User: The target is a C40 family peptidase from the Bacillus cereus group.
Target sequence: FYAYNEPSFSSAKANAGALYSPQNFRIIDGTTNGWLKIKTWEGDKWINLNQTDSGNSGVVDLALKQLGKPYVFGNSGPNSFDCSGFIYYVFKNNGYNIGRTSVAGYWGMVTKISDPQPGDLVFLQNTYKQGPSHLGIYLGNGEYIHAADETTGVIKSKINSSYTQKHFLGYARFSK
Starting minibinder: QSRREIDEAFKIILEGPNLTDVEEITPEKFKEAYEEVKKKLPNISKEYLRKNAERIAKNFGFKDVLN

The predicted pose of the binder on its target:
């Protein structure tokens, strides 16, 4: 598992970014959303009880490295992406056996869920077309990352924004 | 403006609900989409449409797919 300097998956990882092996820690504080403060040899750090296996943390890490890259329709990285190409790039490079397809294609292959974890998918609908039309990667704490459009490129957005709520379709997860 | 129309037509055809099967976007699927875009946008010249389709194919990593 990973521990973090702040109660956020976007914060710096403790242990120089390395995984912690399964072990007992003293819990000294907690928050809503599953964050626990633990005592370590490097001082107080945060873990999240809802974090998934190491594959999802690799997904979030790689996704965040793409911030600010341009949107180009058809591209799947490393230099630029469209929305589904961004998903392909991040998940393919994290060992998922997926093909390069459309948003609707990915929507047809994913398990729909209601309680997302960092590294899960956020789908939007009825943007430039009717039906599944956009997607991103959930970061935790009400945020997701996506290749938004040609003007903005790869950015973070809020789940609770009026645009995302207006177009919200659902959360989902790739099957392993 | 015509570039945006072409890109949007490809987006709709390649990413639209008519992809009910979980299928990879292949060079063959792209060729099919190109024929549909030609039908959807009859007022755009064949030369300009082909030029933009070749640009989009390159973005997907498809080489010489329209030849």
């Amino acid at each position: 598992f990973y521990a973090y300097n702040e109660p956020s998956f976007s914060s710096a990882k403790a242990n120089a970014g390395a995984l912690y092996s399964p072990q007992n820690f003293r819990i000294i504080d907690g928050t809503t959303n599953g964050w626990l403060k633990i005592k370590t040899w490097e001082g107080d750090k945060w873990i999240n009880l809802n974090q998934t296996d190491s594959g999802n943390s690799g997904v979030v890490d790689l996704a965040l490295k793409q911030l600010g890259k341009p949107y180009v329709f058809g591209n799947s990285g490393p230099n630029s992406f469209d929305c589904s190409g961004f998903i392909y790039y991040v998940f393919k490079n994290n060992g998922y056996n997926i093909g390069r397809t459309s948003v609707a294609g990915y929507w047809g292959m994913v398990t729909k869920i209601s309680d997302p974890q960092p590294g899960d998918l956020v789908f939007l609908q009825n943007t430039y077309k009717q039906g599944p039309s956009h997607l991103g990667i959930y970061l935790g704490n009400g945020e997701y990352i996506h290749a938004a459009d040609e003007t903005t490129g790869v950015i973070k957005s809020k789940i609770n924004s009026s645009y995302t709520q207006k177009h919200f379709l659902g959360y989902a997860r790739f099957s392993k | 403006q015509s570039r945006r129309e072409i890109d949007e037509a490809f987006k709709i055809i390649l990413e639209g609900p008519n992809l009910t099967d979980v299928e990879e976007i292949t060079p063959e699927k792209f060729k099919e989409a190109y024929e549909e875009v030609k039908k959807k946008l009859p007022n755009i010249s064949k030369e300009y449409l082909r030029k933009n389709a070749e640009r989009i194919a390159k973005n997907f990593g498809f080489k010489d797919v329209l030849n």

Model: All structures here are predicted, and each binding outcome comes from scoring those modelled interfaces rather than from measurement.

User: What does I to V at position 56 of the binder do?

Model: The variant comes out behind the starting design in the prediction. I56, in helix 3, packs against the target's F73, and with valine there is no reliable docked arrangement. The shorter side chain may leave that ring poorly covered.

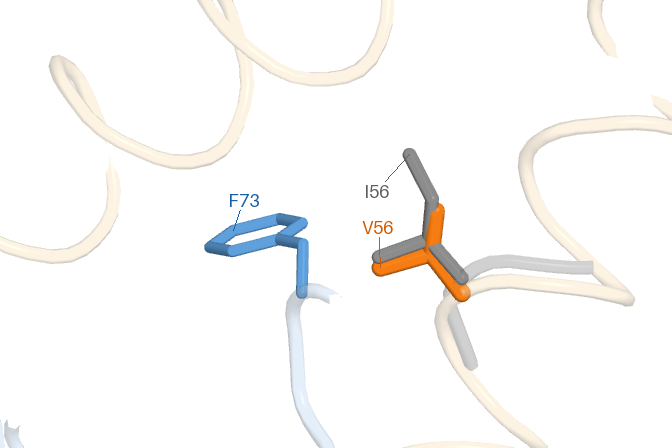
I to V at position 56 beside target F73, with the old side chain gray, the new one orange and target residues blue. Here and below, any dashes link polar atoms that lie close in one sampled model; the text follows the consensus of the predictions, so the two can differ.

User: And T to G at position 20?

Model: Predicted binding is improved, making this the reference, the design that new mutations build on. T20, in a loop, has no consistent target contact, whereas glycine grazes the target's A104, G105 and G108. Binder E24 loses its contact with target G99. Removing the side chain may let the loop settle closer.

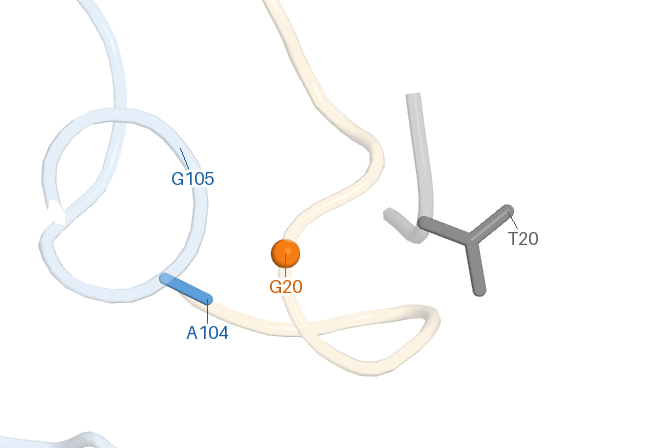
T to G at position 20 near target A104 and G105, with the old binder overlaid on the new pose.

User: How about F to Y at position 60?

Model: It is predicted to bind far more weakly. F60, in helix 3, rests on the target's F73 and G74, while the tyrosine variant cannot be placed with confidence. The added hydroxyl probably suits this spot poorly.

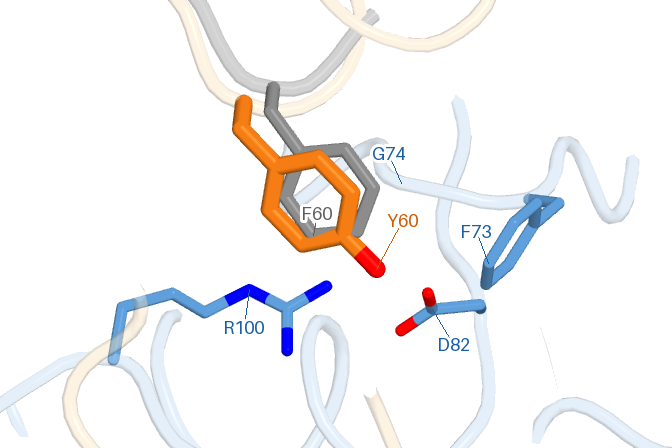
F to Y at position 60, overlaid on the earlier pose, with target F73, G74, D82 and R100.

User: What happens with E to I at position 15?

Model: The mutation is computed to be highly unfavorable. E15, in helix 1, lies against target S102 and hydrogen-bonds to the backbone of target V103. Isoleucine cannot make that side-chain bond, which may explain why no dependable pose emerges.

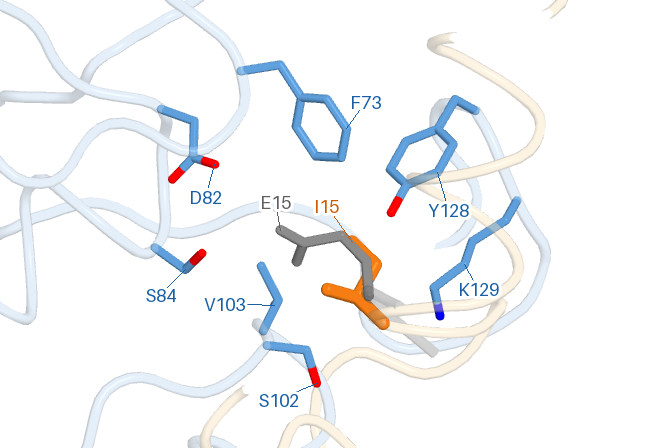
E to I at position 15, overlaid on the earlier pose, among target residues including S102, V103 and Y128.

User: And I to M at position 56?

Model: This is far inferior by the score. Isoleucine's packing on target F73 gives way to an uncertain placement of the binder. Methionine is also hydrophobic, but longer and unbranched, so shape seems to matter here.

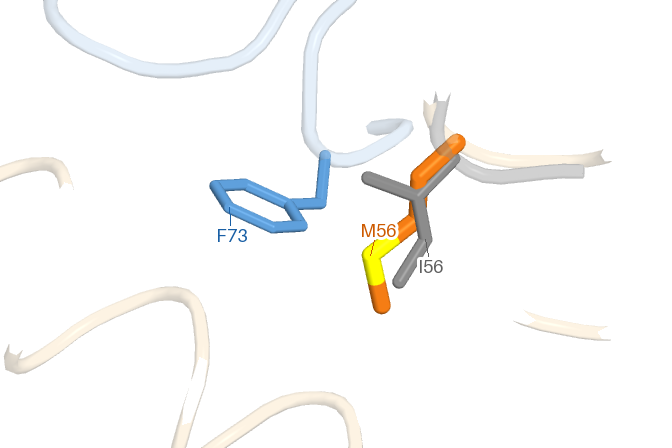
I to M at position 56, overlaid on the earlier pose, beside target F73.

User: What about L to E at position 19?

Model: It comes out far ahead in the prediction and becomes the reference. The loop residue L19 only brushes target P132, and glutamate has no steady target contact. The gains appear elsewhere: binder E15 now packs on the target's V103 and A104, and binder N18 on P132. The effect looks indirect, perhaps because a solvent-friendly side chain lets the loop sit differently.

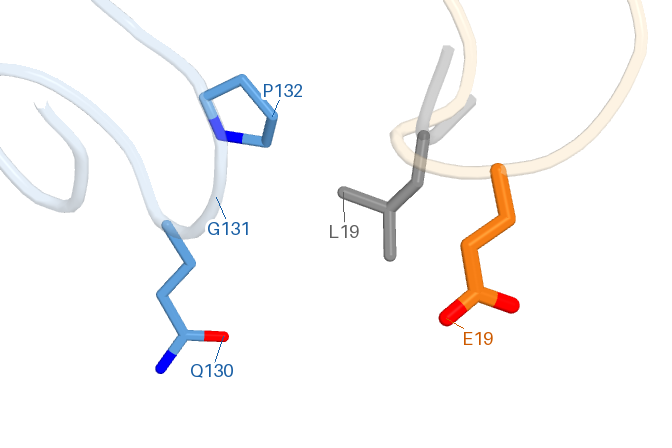
L to E at position 19 near target Q130, G131 and P132.

User: How does E to T at position 15 fare?

Model: Predicted binding is sharply reduced, with no trustworthy pose. In the reference, E15 hydrogen-bonds to the target's Y128 and the backbone of V103 and A104, packs on K129, and bonds to S102 through its own backbone. Threonine is polar, but probably too short to stand in for the carboxylate.

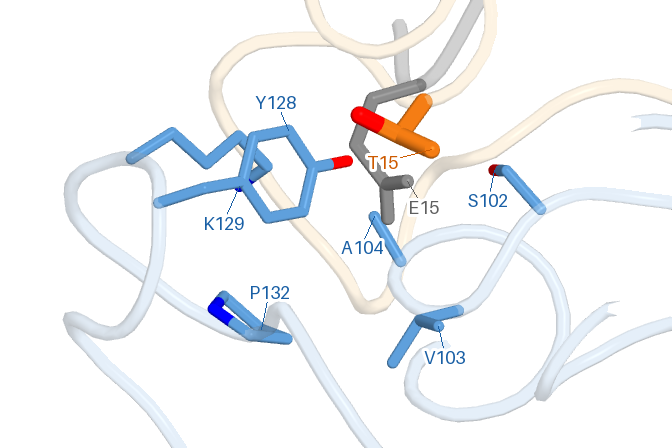
E to T at position 15, overlaid on the earlier pose, with target S102, V103, A104, Y128, K129 and P132.

User: And N to Q at position 18?

Model: The variant is predicted to bind more weakly. From its loop, N18 hydrogen-bonds to the target's K129 and the backbone of Q130, and packs on P132. Glutamine keeps only the Q130 bond, and binder E15 loses its backbone bond to S102 and its packing on A104. The extra methylene seems to push the amide out of register.

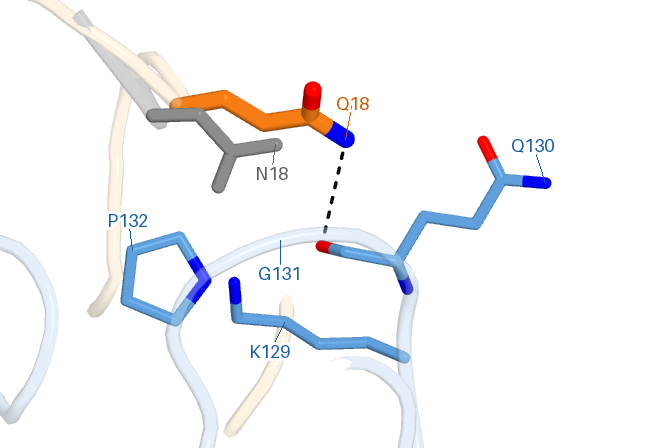
N to Q at position 18 beside target K129, Q130, G131 and P132.

User: What does E to K at position 23 do?

Model: It is superior by the score and is carried forward as the reference. E23, in the loop, bonds through its backbone to target T101. Lysine instead packs on target M109, plausibly using its long hydrocarbon stem, and binder V22 takes over the T101 bond. Binder N59 and F60 gain packing on the target's N75 and R100, respectively, although E15 leaves A104 and V22 leaves G105.

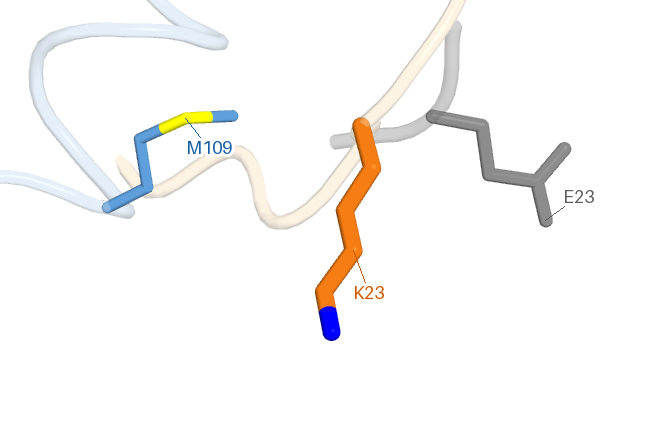
E to K at position 23 beside target M109.

User: How about V to I at position 22?

Model: Predicted binding is essentially unchanged, so valine stays. Both residues hydrogen-bond to target T101 through their backbone, an interaction that an extra methyl group need not disturb.

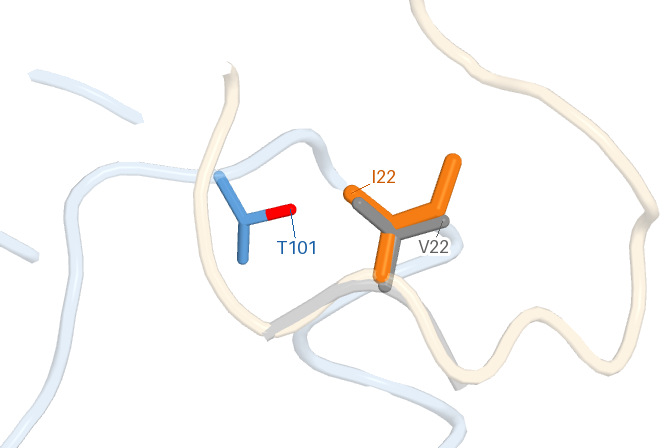
V to I at position 22 beside target T101.

User: What about F to Y at position 60 on the current reference?

Model: Here it comes out behind in the prediction, though by less than before. F60 packs on the target's F73, G74 and R100; tyrosine keeps G74 and R100 but loses F73. Accommodating the hydroxyl may shift the ring away from its aromatic partner.

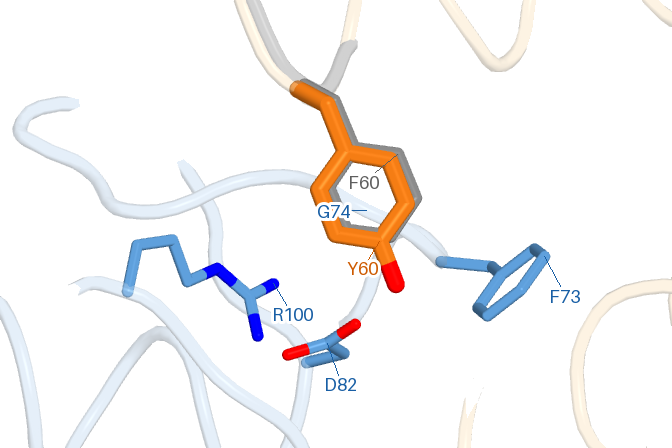
F to Y at position 60 with target F73, G74, D82 and R100.

User: And I to N at position 56?

Model: That is computed to be strongly unfavorable. Asparagine still touches target F73, as isoleucine does, so the contacts alone do not explain the drop. A polar amide is probably a poor partner for the ring. Together with valine and methionine, it suggests a need for both isoleucine's shape and its hydrophobicity.

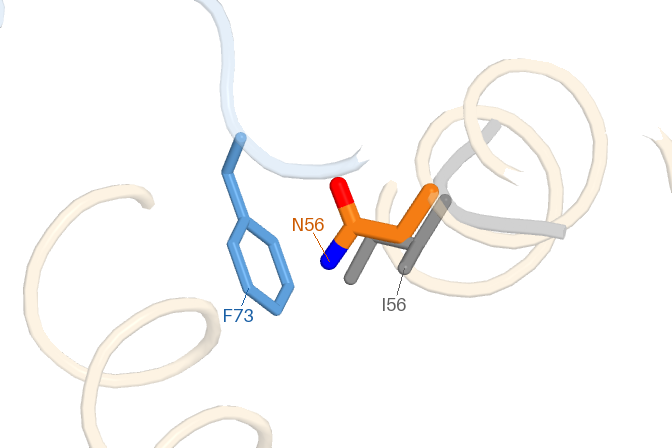
I to N at position 56 beside target F73.

User: What happens with I to L at position 12?

Model: The two are about level by the score, and isoleucine is kept. I12, in helix 1, packs on target Y128, whereas leucine leans on K129. The exchange of neighbors seems to be roughly even.

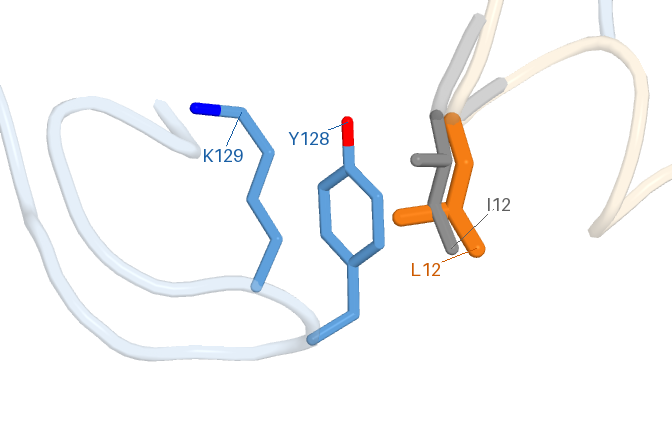
I to L at position 12 near target Y128 and K129.

User: And P to I at position 17?

Model: Predicted binding is reduced. P17 just skims target A104, and isoleucine makes no lasting contact. Binder E15 loses its hydrogen bond to Y128 and bonds to S102 through its side chain instead of its backbone, while binder N18 loses its bond to K129. Proline's rigidity may hold the loop so that these neighbors line up.

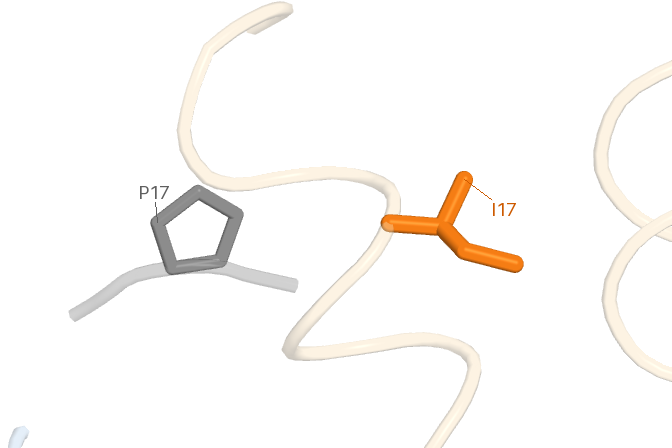
P to I at position 17, with the old binder overlaid on the new pose and no target residue close enough to draw.

User: How does E to I at position 15 fare on the current reference?

Model: Again the variant is predicted to bind much more weakly, and its placement is uncertain. Isoleucine cannot reproduce glutamate's hydrogen bonds to the target's Y128 and the backbone of V103 and A104. As with threonine, the likely shortfall is in both reach and bonding ability.

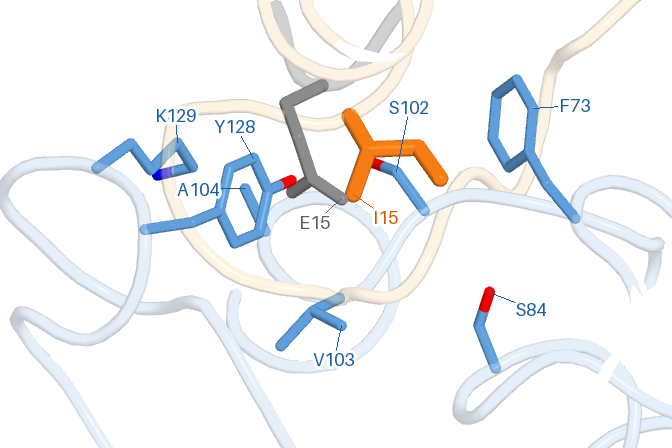
E to I at position 15, overlaid on the earlier pose, among target residues including S102, V103, A104 and Y128.

User: What about F to E at position 10?

Model: It falls far behind in the prediction. F10, in helix 1, packs on target F73, and the glutamate variant has no convincing pose. Putting a charge in place of an aromatic partner probably disrupts the hydrophobic cluster around that ring.

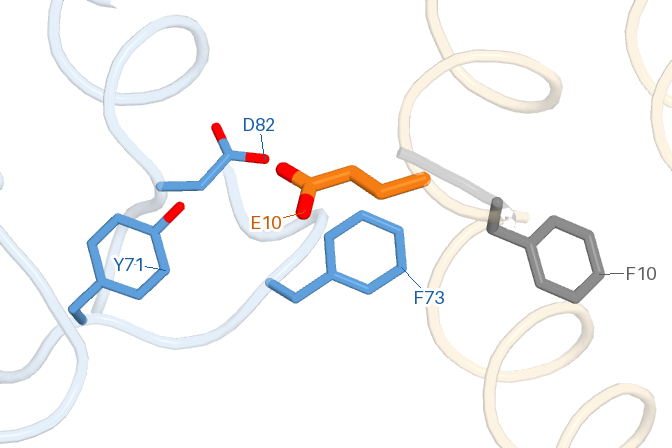
F to E at position 10 with target Y71, F73 and D82.

User: And K to E at position 11?

Model: The mutation is computed to be about neutral, so lysine remains. Both side chains pack from helix 1 on the target's F73 and Y128, and glutamate adds a hydrogen bond to Y128. Binder I12 gains contact with K129. Binder E15 gains a salt bridge to K129 and packing on A104, but loses its S102 contacts and V103 bond. These changes may cancel out.

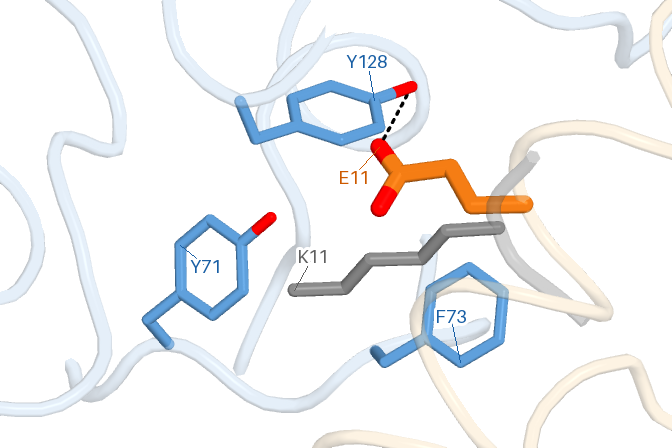
K to E at position 11 with target Y71, F73 and Y128.

User: Which design is best overall, and what does this target want?

Model: The best combines T to G at position 20, L to E at position 19 and E to K at position 23. It is predicted to bind far more tightly than the start, with a confidently modelled interface.

Final sequence: QSRREIDEAFKIILEGPNEGDVKEITPEKFKEAYEEVKKKLPNISKEYLRKNAERIAKNFGFKDVLN

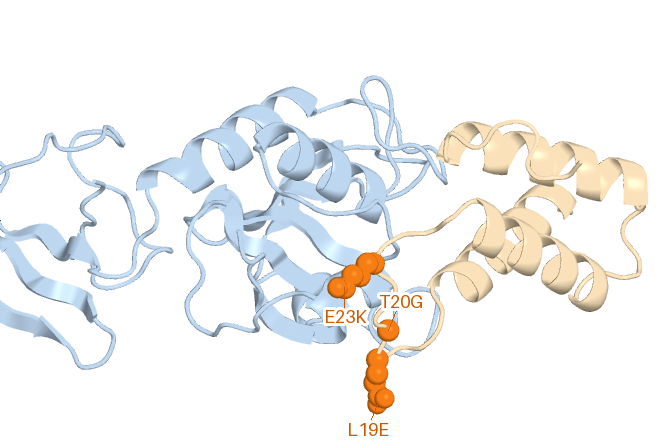
The final complex, with the target pale blue, the binder pale orange and side chains that differ from the start as orange spheres.

The predictions favor a hydrophobic cluster around the target's F73, formed by binder F10, I56 and F60. They also favor E15, whose carboxylate reaches the target's Y128 and the backbone of V103 and A104, and the short amide of N18 beside target K129, Q130 and P132.

In the binder's loop, they prefer proline at 17, glutamate at 19, glycine at 20 and lysine at 23, against target M109. The backbones of binder V22 and I25 bond to target T101 and R100, respectively. Positions 11, 12 and 22 tolerate the substitutions tried.

The modelled results argue against adding polar groups to the F73 cluster, reshaping I56, replacing E15 with a shorter uncharged residue, lengthening N18 or giving up P17.